# Varying an antibody Fv against Immunity protein 50

The surface this antibody covers on bacterial Immunity protein 50 is a set of strands and their neighboring loops. Isoleucine and leucine side chains lie among lysines, acidic residues, an arginine and an asparagine.

Target sequence: MKYIAQIIEFNEDLEFILKIKVRNEILEVFSSSIPSCIDLKKNYLIDLEATIFDNYLIEKIHYPHQIKQIDNSLRYEIIGYLKEGKIDVNGLIFEDDILNRDFFYLDNNTVKWTIDRINADFDDRD

Starting antibody Fv: VH: QVQLVQSGAEVKKPGASVKVSCKASGYTFTDHQLNWVRQAPGQGLEWMGEIEPLFGLTYYDEKFQGRVTMTRDTSISTAYMELSRLRSDDTAVYYCARADEEDPVNFDYWGQGTTVTVSS VL: DIQMTQSPSFLSASVGDRVTITCRASQSYSNLFAWYQQKPEKAPKRLIYKASTLQSGVPSRFSGSGSGTEFTLTISSLQPEDFATYYCQQQFFDTYTFGQGTKLEIK

A model of the two together, with the target as the first chain:
Amino acid sequence: MKYIAQIIEFNEDLEFILKIKVRNEILEVFSSSIPSCIDLKKNYLIDLEATIFDNYLIEKIHYPHQIKQIDNSLRYEIIGYLKEGKIDVNGLIFEDDILNRDFFYLDNNTVKWTIDRINADFDDRD
Amino acid sequence: QVQLVQSGAEVKKPGASVKVSCKASGYTFTDHQLNWVRQAPGQGLEWMGEIEPLFGLTYYDEKFQGRVTMTRDTSISTAYMELSRLRSDDTAVYYCARADEEDPVNFDYWGQGTTVTVSS
Amino acid sequence: DIQMTQSPSFLSASVGDRVTITCRASQSYSNLFAWYQQKPEKAPKRLIYKASTLQSGVPSRFSGSGSGTEFTLTISSLQPEDFATYYCQQQFFDTYTFGQGTKLEIK
């Protein structure tokens, strides 16, 4: 899904990793398309995508919506509302075709979804 | 062809509420955010808020917080904007506008506008 | 508060003139700017998006440019149908901001 974000932190020693502000969230994300000239005052159009490599972990839960980084990793625990292959957490919408294909029985419920990282693709790379 | 068709003009007294509808056609209703923009007579454009129609997520401009409610009915591809506790400076033309899918920060299609007049 | 200043607020020009309208933001933004044309008693019409991409069906005499804090709309040879009010637009986080408008009238 596409959002306006600011880059708030970038460490040149950690290639492909940056912190962004999007909506009311601060997220540490992976990107292979980081702009060559980073401007911390600029608004960027980005595409956010959830990535799961191996274990697909999702379950129904009754808990307030949140997006929480798992300590010392790029992994996130997302508690949000699942509908039509998309999960909303505080106005951030993530989609995966697998949610419709294999987890349709969870549709229209609050779920806990564990992802390996958030990918950010920058539309304007320079 | 994309169309946004709005409800007809309204005349209201101060303190009343108004609910404007916006019926979408020619695209998948849940694929685009819808925005509400108003224009007072002889004035510029003023963004009021947006709704994401799949989840019903809303974001209002600070000026309208507590007075505006944006809703939708996905079964009839229709969005609604309700403004309460009307006052004379709420007299304006109210537009719905569709966010571009590729560039969601701007609006590619607009409704025809709904004139709301608030007078005693 | 984030401010956008559109200039000039009013412009009188003749058919065939080159016209330039400028929007300035108080902070640097992405090149995700839009320009709208509004004729009296009509809804706005998008002319340009992504700062410089022309909307399909818009005449090539319209062009947009700029980056950072300054963006421009140019009409290379003004036509009678171009007399309208023009608005710039951008987003700052969760809010949308329009310029205050430029009314373009025939001299």

Every structure and outcome here is a computer prediction, unconfirmed by experiment. HC and LC mark the binder's heavy and light chains, and numbering runs sequentially along each chain.

At the start, the second heavy-chain loop (CDR-H2) lays HC L54, F55 and L57 over the target patch around K83, K86 and I93. Target R23 forms salt bridges with HC E50 and LC D94, while other binder loops reach target I4, N43 and L45. Each variant is built on the best design so far and compared with it.

## HC L54Y

With HC L54Y, the modelled complex seems far more loosely bound. The leucine rests against target K83 and K86, whereas the tyrosine variant has no reliable placement. A longer, hydroxyl-tipped side chain may be hard to fit here.

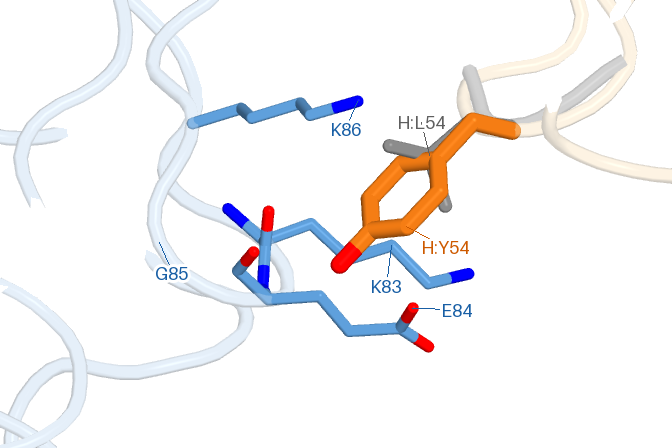
HC L54Y is overlaid on the earlier pose near target K83 and K86, with the old side chain gray, the new one orange and target residues blue. Throughout, dashed lines are the polar contacts of just the one model drawn; some don't hold up in repeat predictions, and the text doesn't count them.

## HC F55I and LC F92V

With HC F55I and LC F92V, the binder is predicted to hold the target much less avidly. HC F55 lies against target Y81, K83, K86, D88 and I93, while LC F92 only grazes target N43. The new contacts are uncertain. Losing the well-packed heavy-chain ring is the likelier cause, though neither substitution is tested alone.

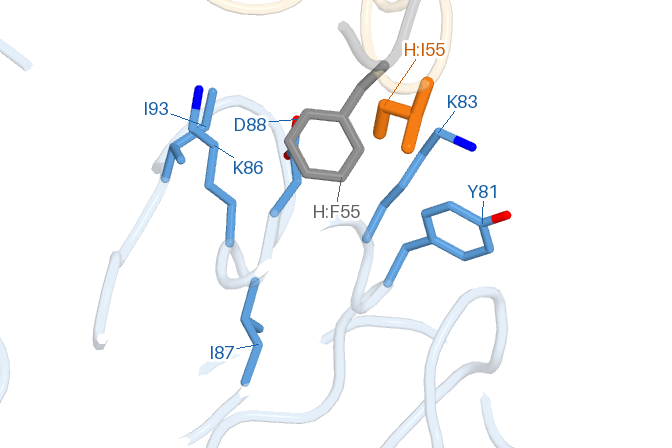
HC F55I is shown among target Y81, K83, K86, D88 and I93.

## HC F55W

For predicted binding, HC F55W is very harmful. The broad phenylalanine contact gives way to a complex with no dependable arrangement. Tryptophan is aromatic too, so this site appears to select for size and shape.

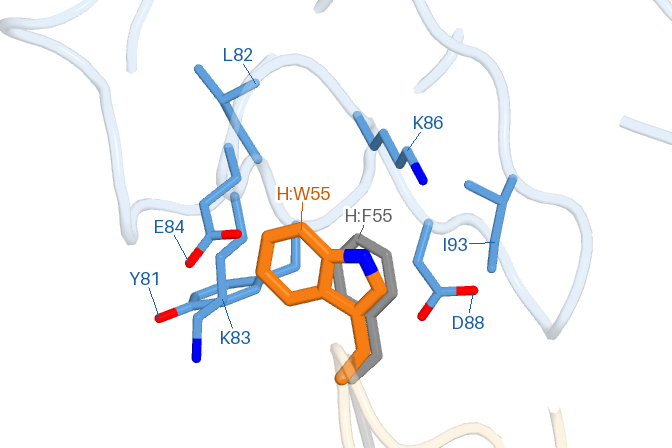
HC F55W is laid onto the earlier pose beside target Y81, K83, K86 and I93.

## HC Y59A, LC Y29V and LC Q91Y

The variant with HC Y59A, LC Y29V and LC Q91Y shows sharply reduced predicted binding. The original residues meet target R23, N43 and I4, respectively, and their replacements cannot be placed with confidence. With separate parts of the interface altered together, the blame cannot be divided.

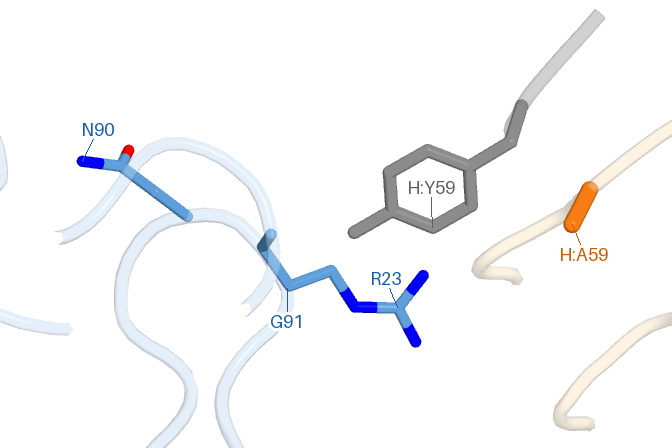
HC Y59A appears with target R23, N90 and G91.

## HC F55T and HC Y59D

Set against the best design so far, the variant with HC F55T and HC Y59D is far inferior in computed binding. No trustworthy pose emerges. Threonine probably cannot cover the patch around target I93 as phenylalanine does, and aspartate, despite its complementary charge, lacks the ring that tyrosine offers target R23.

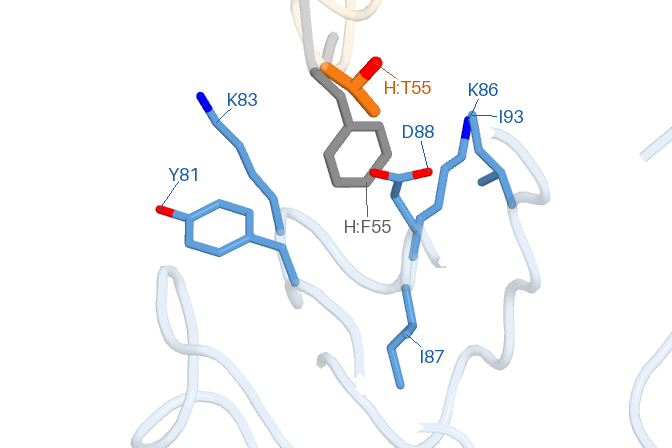
HC F55T is superimposed on the earlier pose near target Y81, K86, D88 and I93.

## HC E50R, LC S28G and LC N31M

Here is the call for HC E50R, LC S28G and LC N31M: predicted binding is down. Beforehand, HC E50 pairs with target R23, LC S28 skims target K42 and N43, and LC N31 brushes target D124. The new geometry is unresolved, but swapping a salt bridge for like charges is a plausible cost.

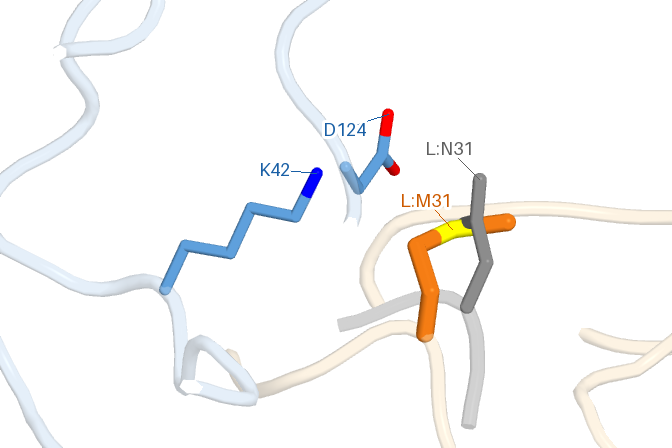
LC N31M is overlaid on the earlier pose beside target K42 and D124.

## HC D103Y, HC P104Y and LC Y29N

With HC D103Y, HC P104Y and LC Y29N, the modelled complex seems more tightly bound. In CDR-L1, LC N29 hydrogen bonds to target N43, which the tyrosine only leaned on. An amide suits that partner because both can donate and accept hydrogen bonds.

CDR-H3 shows less benefit. HC 103 has no stable contact before or after, HC Y104 grazes target K2 and L45 where proline sat against L45, and HC V105 loses target I4. The hydrogen bond may explain the gain, but it is not isolated. All three substitutions carry forward.

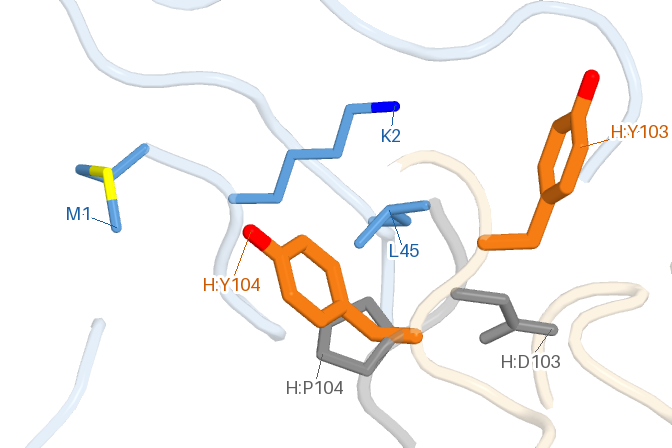
HC P104Y and HC D103Y are shown with target M1, K2 and L45.

## LC F92S

With LC F92S, the binder is expected to grip the target more avidly. This CDR-L3 phenylalanine hardly reaches target N43, while serine hydrogen bonds to it. As the only change, it earns the credit, and a small polar group seems the better match for this loop. The serine is kept.

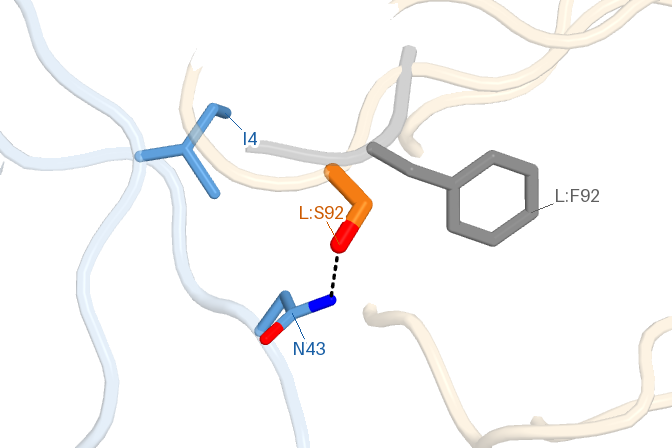
LC F92S appears beside target I4 and N43.

## HC Q33L

HC Q33L is detrimental to predicted binding. Neither glutamine nor leucine at this CDR-H1 position touches the target consistently, so the contacts do not explain the loss.

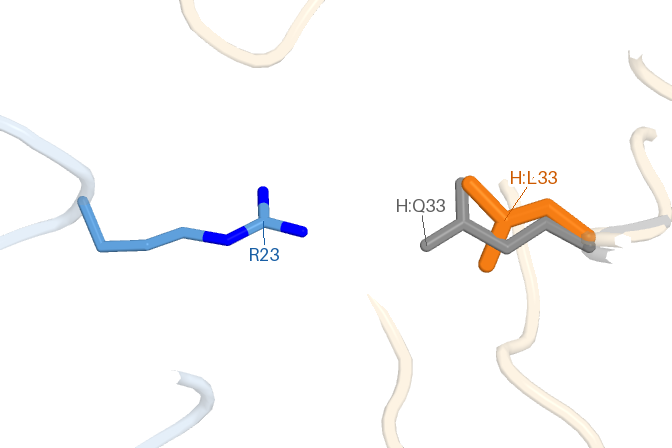
HC Q33L is drawn with target R23.

## HC Q33Y, HC L54Q and LC N29Y

The variant with HC Q33Y, HC L54Q and LC N29Y shows greatly reduced computed binding. The antibody sits differently. HC 54 leaves target K83, E84 and K86 to hydrogen bond with target N43, while LC 29 gives up that asparagine and merely brushes target H65. HC 33, previously free, grazes target I4 and R23. Disturbing two anchors at once may let the binder slip.

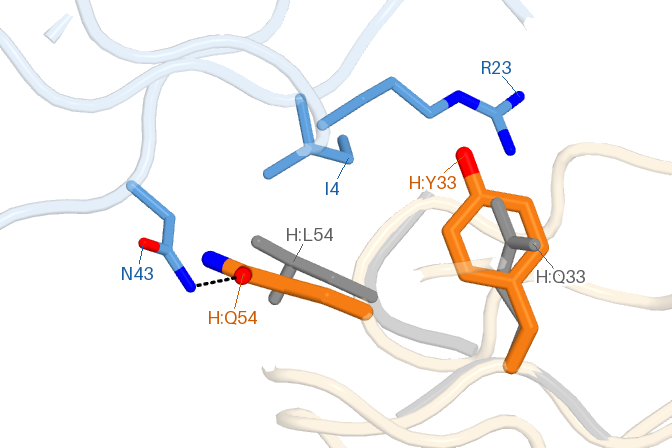
HC L54Q and HC Q33Y are shown near target I4, R23 and N43, with the old binder laid onto the new pose.

## HC E52F

Compared with the best design so far, HC E52F is far inferior in predicted binding. Phenylalanine lies against target I93 just as glutamate does, but HC L57 loses that isoleucine and HC E102 loses its backbone hydrogen bond to target K2. The ring may crowd its neighbors, so retaining one contact can still cost others.

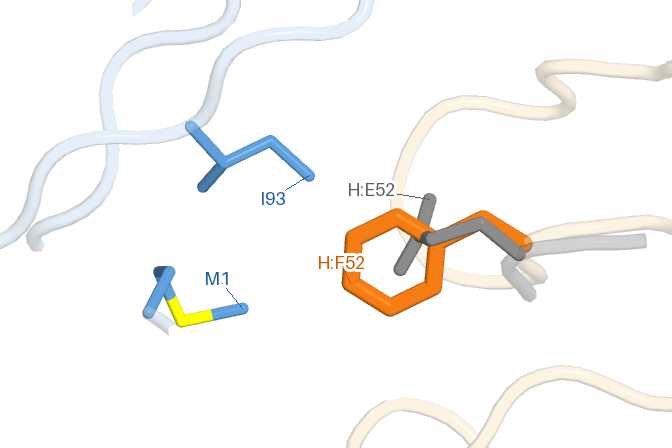
HC E52F is shown with target M1 and I93.

## HC Y104P and LC D94G

The prediction for HC Y104P with LC D94G is that binding goes down. The pose shifts, taking HC 104 from target K2 to faint contact with target N24 and N90. LC 94 loses its salt bridge to target R23 and only skims target I93. The missing charge pair is a reasonable suspect.

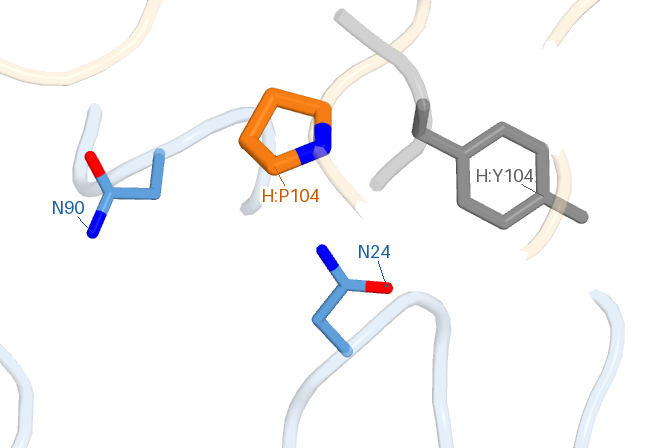
HC Y104P appears near target N24 and N90, with the old binder superimposed on the new pose.

## HC L54F and HC Y104P

With HC L54F and HC Y104P, the computed complex seems more tightly bound. HC F54 keeps leucine's contacts with target K83, E84 and K86 and adds a backbone hydrogen bond to K83. HC P104 rests on target K2, as the tyrosine does. Elsewhere, HC Y103 gains target L45, and LC F93 gains target V22 and R23.

A flat ring may suit the long hydrocarbon stems of the lysines, and tyrosine's earlier result could reflect its extra hydroxyl or the different background. The restored proline's presence here also points to LC D94G as the previous variant's problem. Both substitutions carry forward and share the credit.

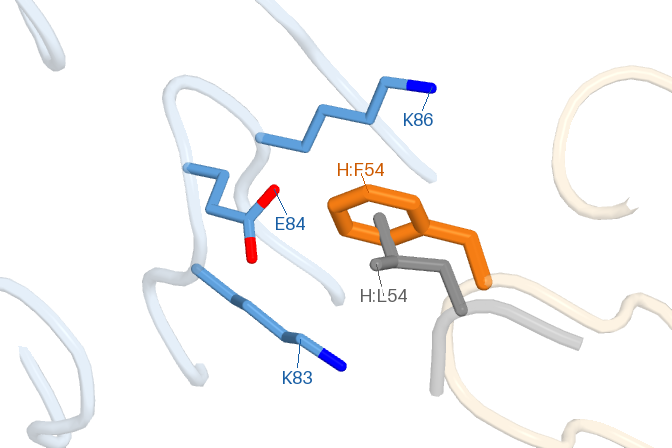
HC L54F is drawn beside target K83, E84 and K86.

## HC E52M and HC V105H

With HC E52M and HC V105H, the binder is predicted to bind much less avidly. HC 52 moves from target I93 to target M1, and histidine scarcely meets target I4, where valine fits closely. HC F55 loses target I87, and the contacts of HC L57 with target I93 and HC E102 with target K2 vanish again. That repetition suggests HC E52 helps position its neighbors.

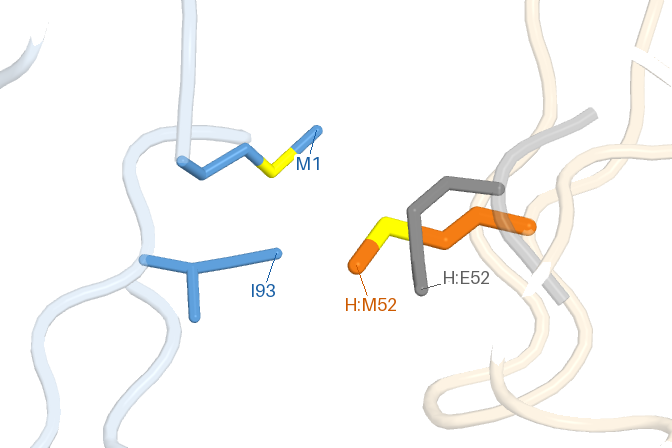
HC E52M appears with target M1 and I93.

## HC Y103F and LC Y96F

For predicted binding, HC Y103F with LC Y96F is essentially inconsequential. HC 103 keeps target L45 but drops target D123, and LC 96 has no lasting contact either way. LC S28 gains a backbone-to-backbone hydrogen bond with target N43, while LC F93 loses target V22 and R23. These shifts may cancel, and the best design so far keeps both tyrosines.

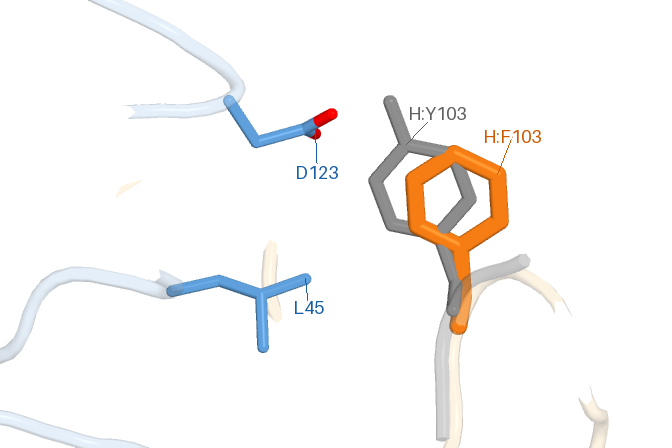
HC Y103F is shown near target L45 and D123.

## HC Y59Q and HC E102Y

The variant with HC Y59Q and HC E102Y shows reduced modelled binding. HC 59 trades packing against target R23 for a hydrogen bond, and LC D94 loses its salt bridge to that arginine. HC 102 gives up its backbone hydrogen bond to target K2 for a glancing touch. A new backbone bond between LC S30 and target N43 apparently does not compensate.

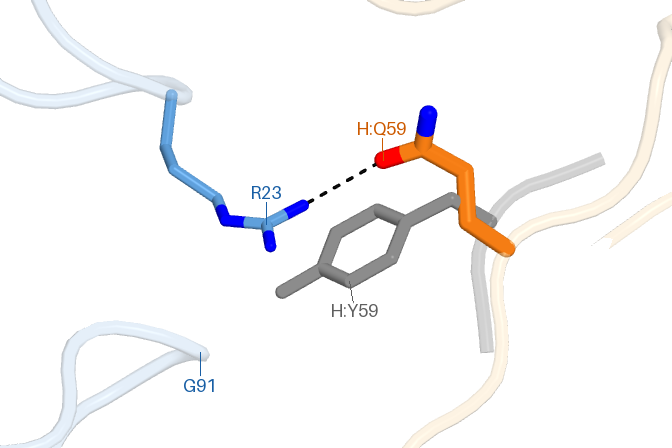
HC Y59Q is drawn with target R23 and G91.

## HC F55R, HC Y59D and HC E102W

Against the best design so far, the variant with HC F55R, HC Y59D and HC E102W is far inferior in expected binding. The original residues engage the target's I93 patch, R23 and K2, respectively, and the variant finds no convincing placement. Arginine near target K83 and K86 could add repulsion to the loss of the phenyl ring.

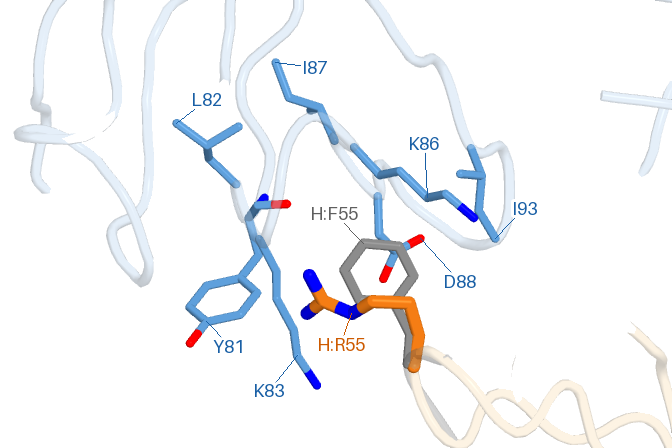
HC F55R is overlaid on the earlier pose among target Y81, K83, K86, D88 and I93.

## What this target wants

The best design overall carries HC L54F, HC D103Y, LC Y29N and LC F92S. Its interface is confidently modelled, and its predicted binding is far better than the starting design's.

Final sequence: VH: QVQLVQSGAEVKKPGASVKVSCKASGYTFTDHQLNWVRQAPGQGLEWMGEIEPFFGLTYYDEKFQGRVTMTRDTSISTAYMELSRLRSDDTAVYYCARADEEYPVNFDYWGQGTTVTVSS VL: DIQMTQSPSFLSASVGDRVTITCRASQSNSNLFAWYQQKPEKAPKRLIYKASTLQSGVPSRFSGSGSGTEFTLTISSLQPEDFATYYCQQQSFDTYTFGQGTKLEIK

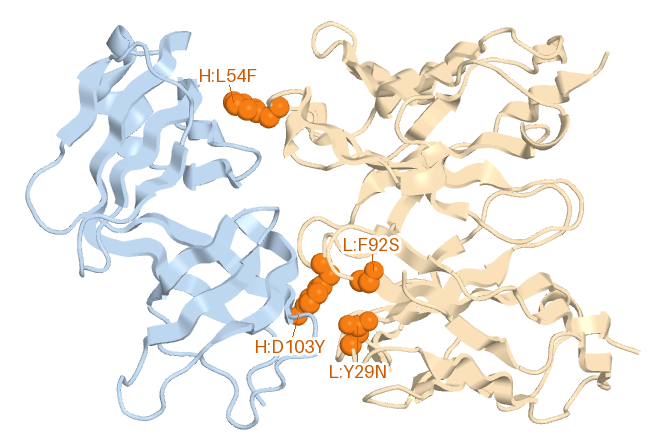
The whole final complex shows the target in pale blue, the binder in pale orange and the side chains that differ from the start as orange spheres.

The predictions favor phenylalanines at HC 54 and 55, covering target K83, K86 and I93 with support from HC E52 and L57. Around target R23, they favor acids at HC 50 and LC 94 and aromatic rings at HC 59 and LC 93. Target N43 appears to prefer small hydrogen-bonding partners, most clearly serine at LC 92 and probably asparagine at LC 29. In CDR-H3, the favored arrangement sets an aromatic HC 103 on target L45, HC E102 and P104 at target K2, and HC V105 on target I4.

The same predictions argue against tyrosine at HC 54, tryptophan at HC 55, phenylalanine at HC 52 and leucine at HC 33, each unfavorable on its own. Less directly, the combined substitutions discourage small or positively charged residues at HC 55, replacing HC Y59, and breaking either salt bridge to target R23.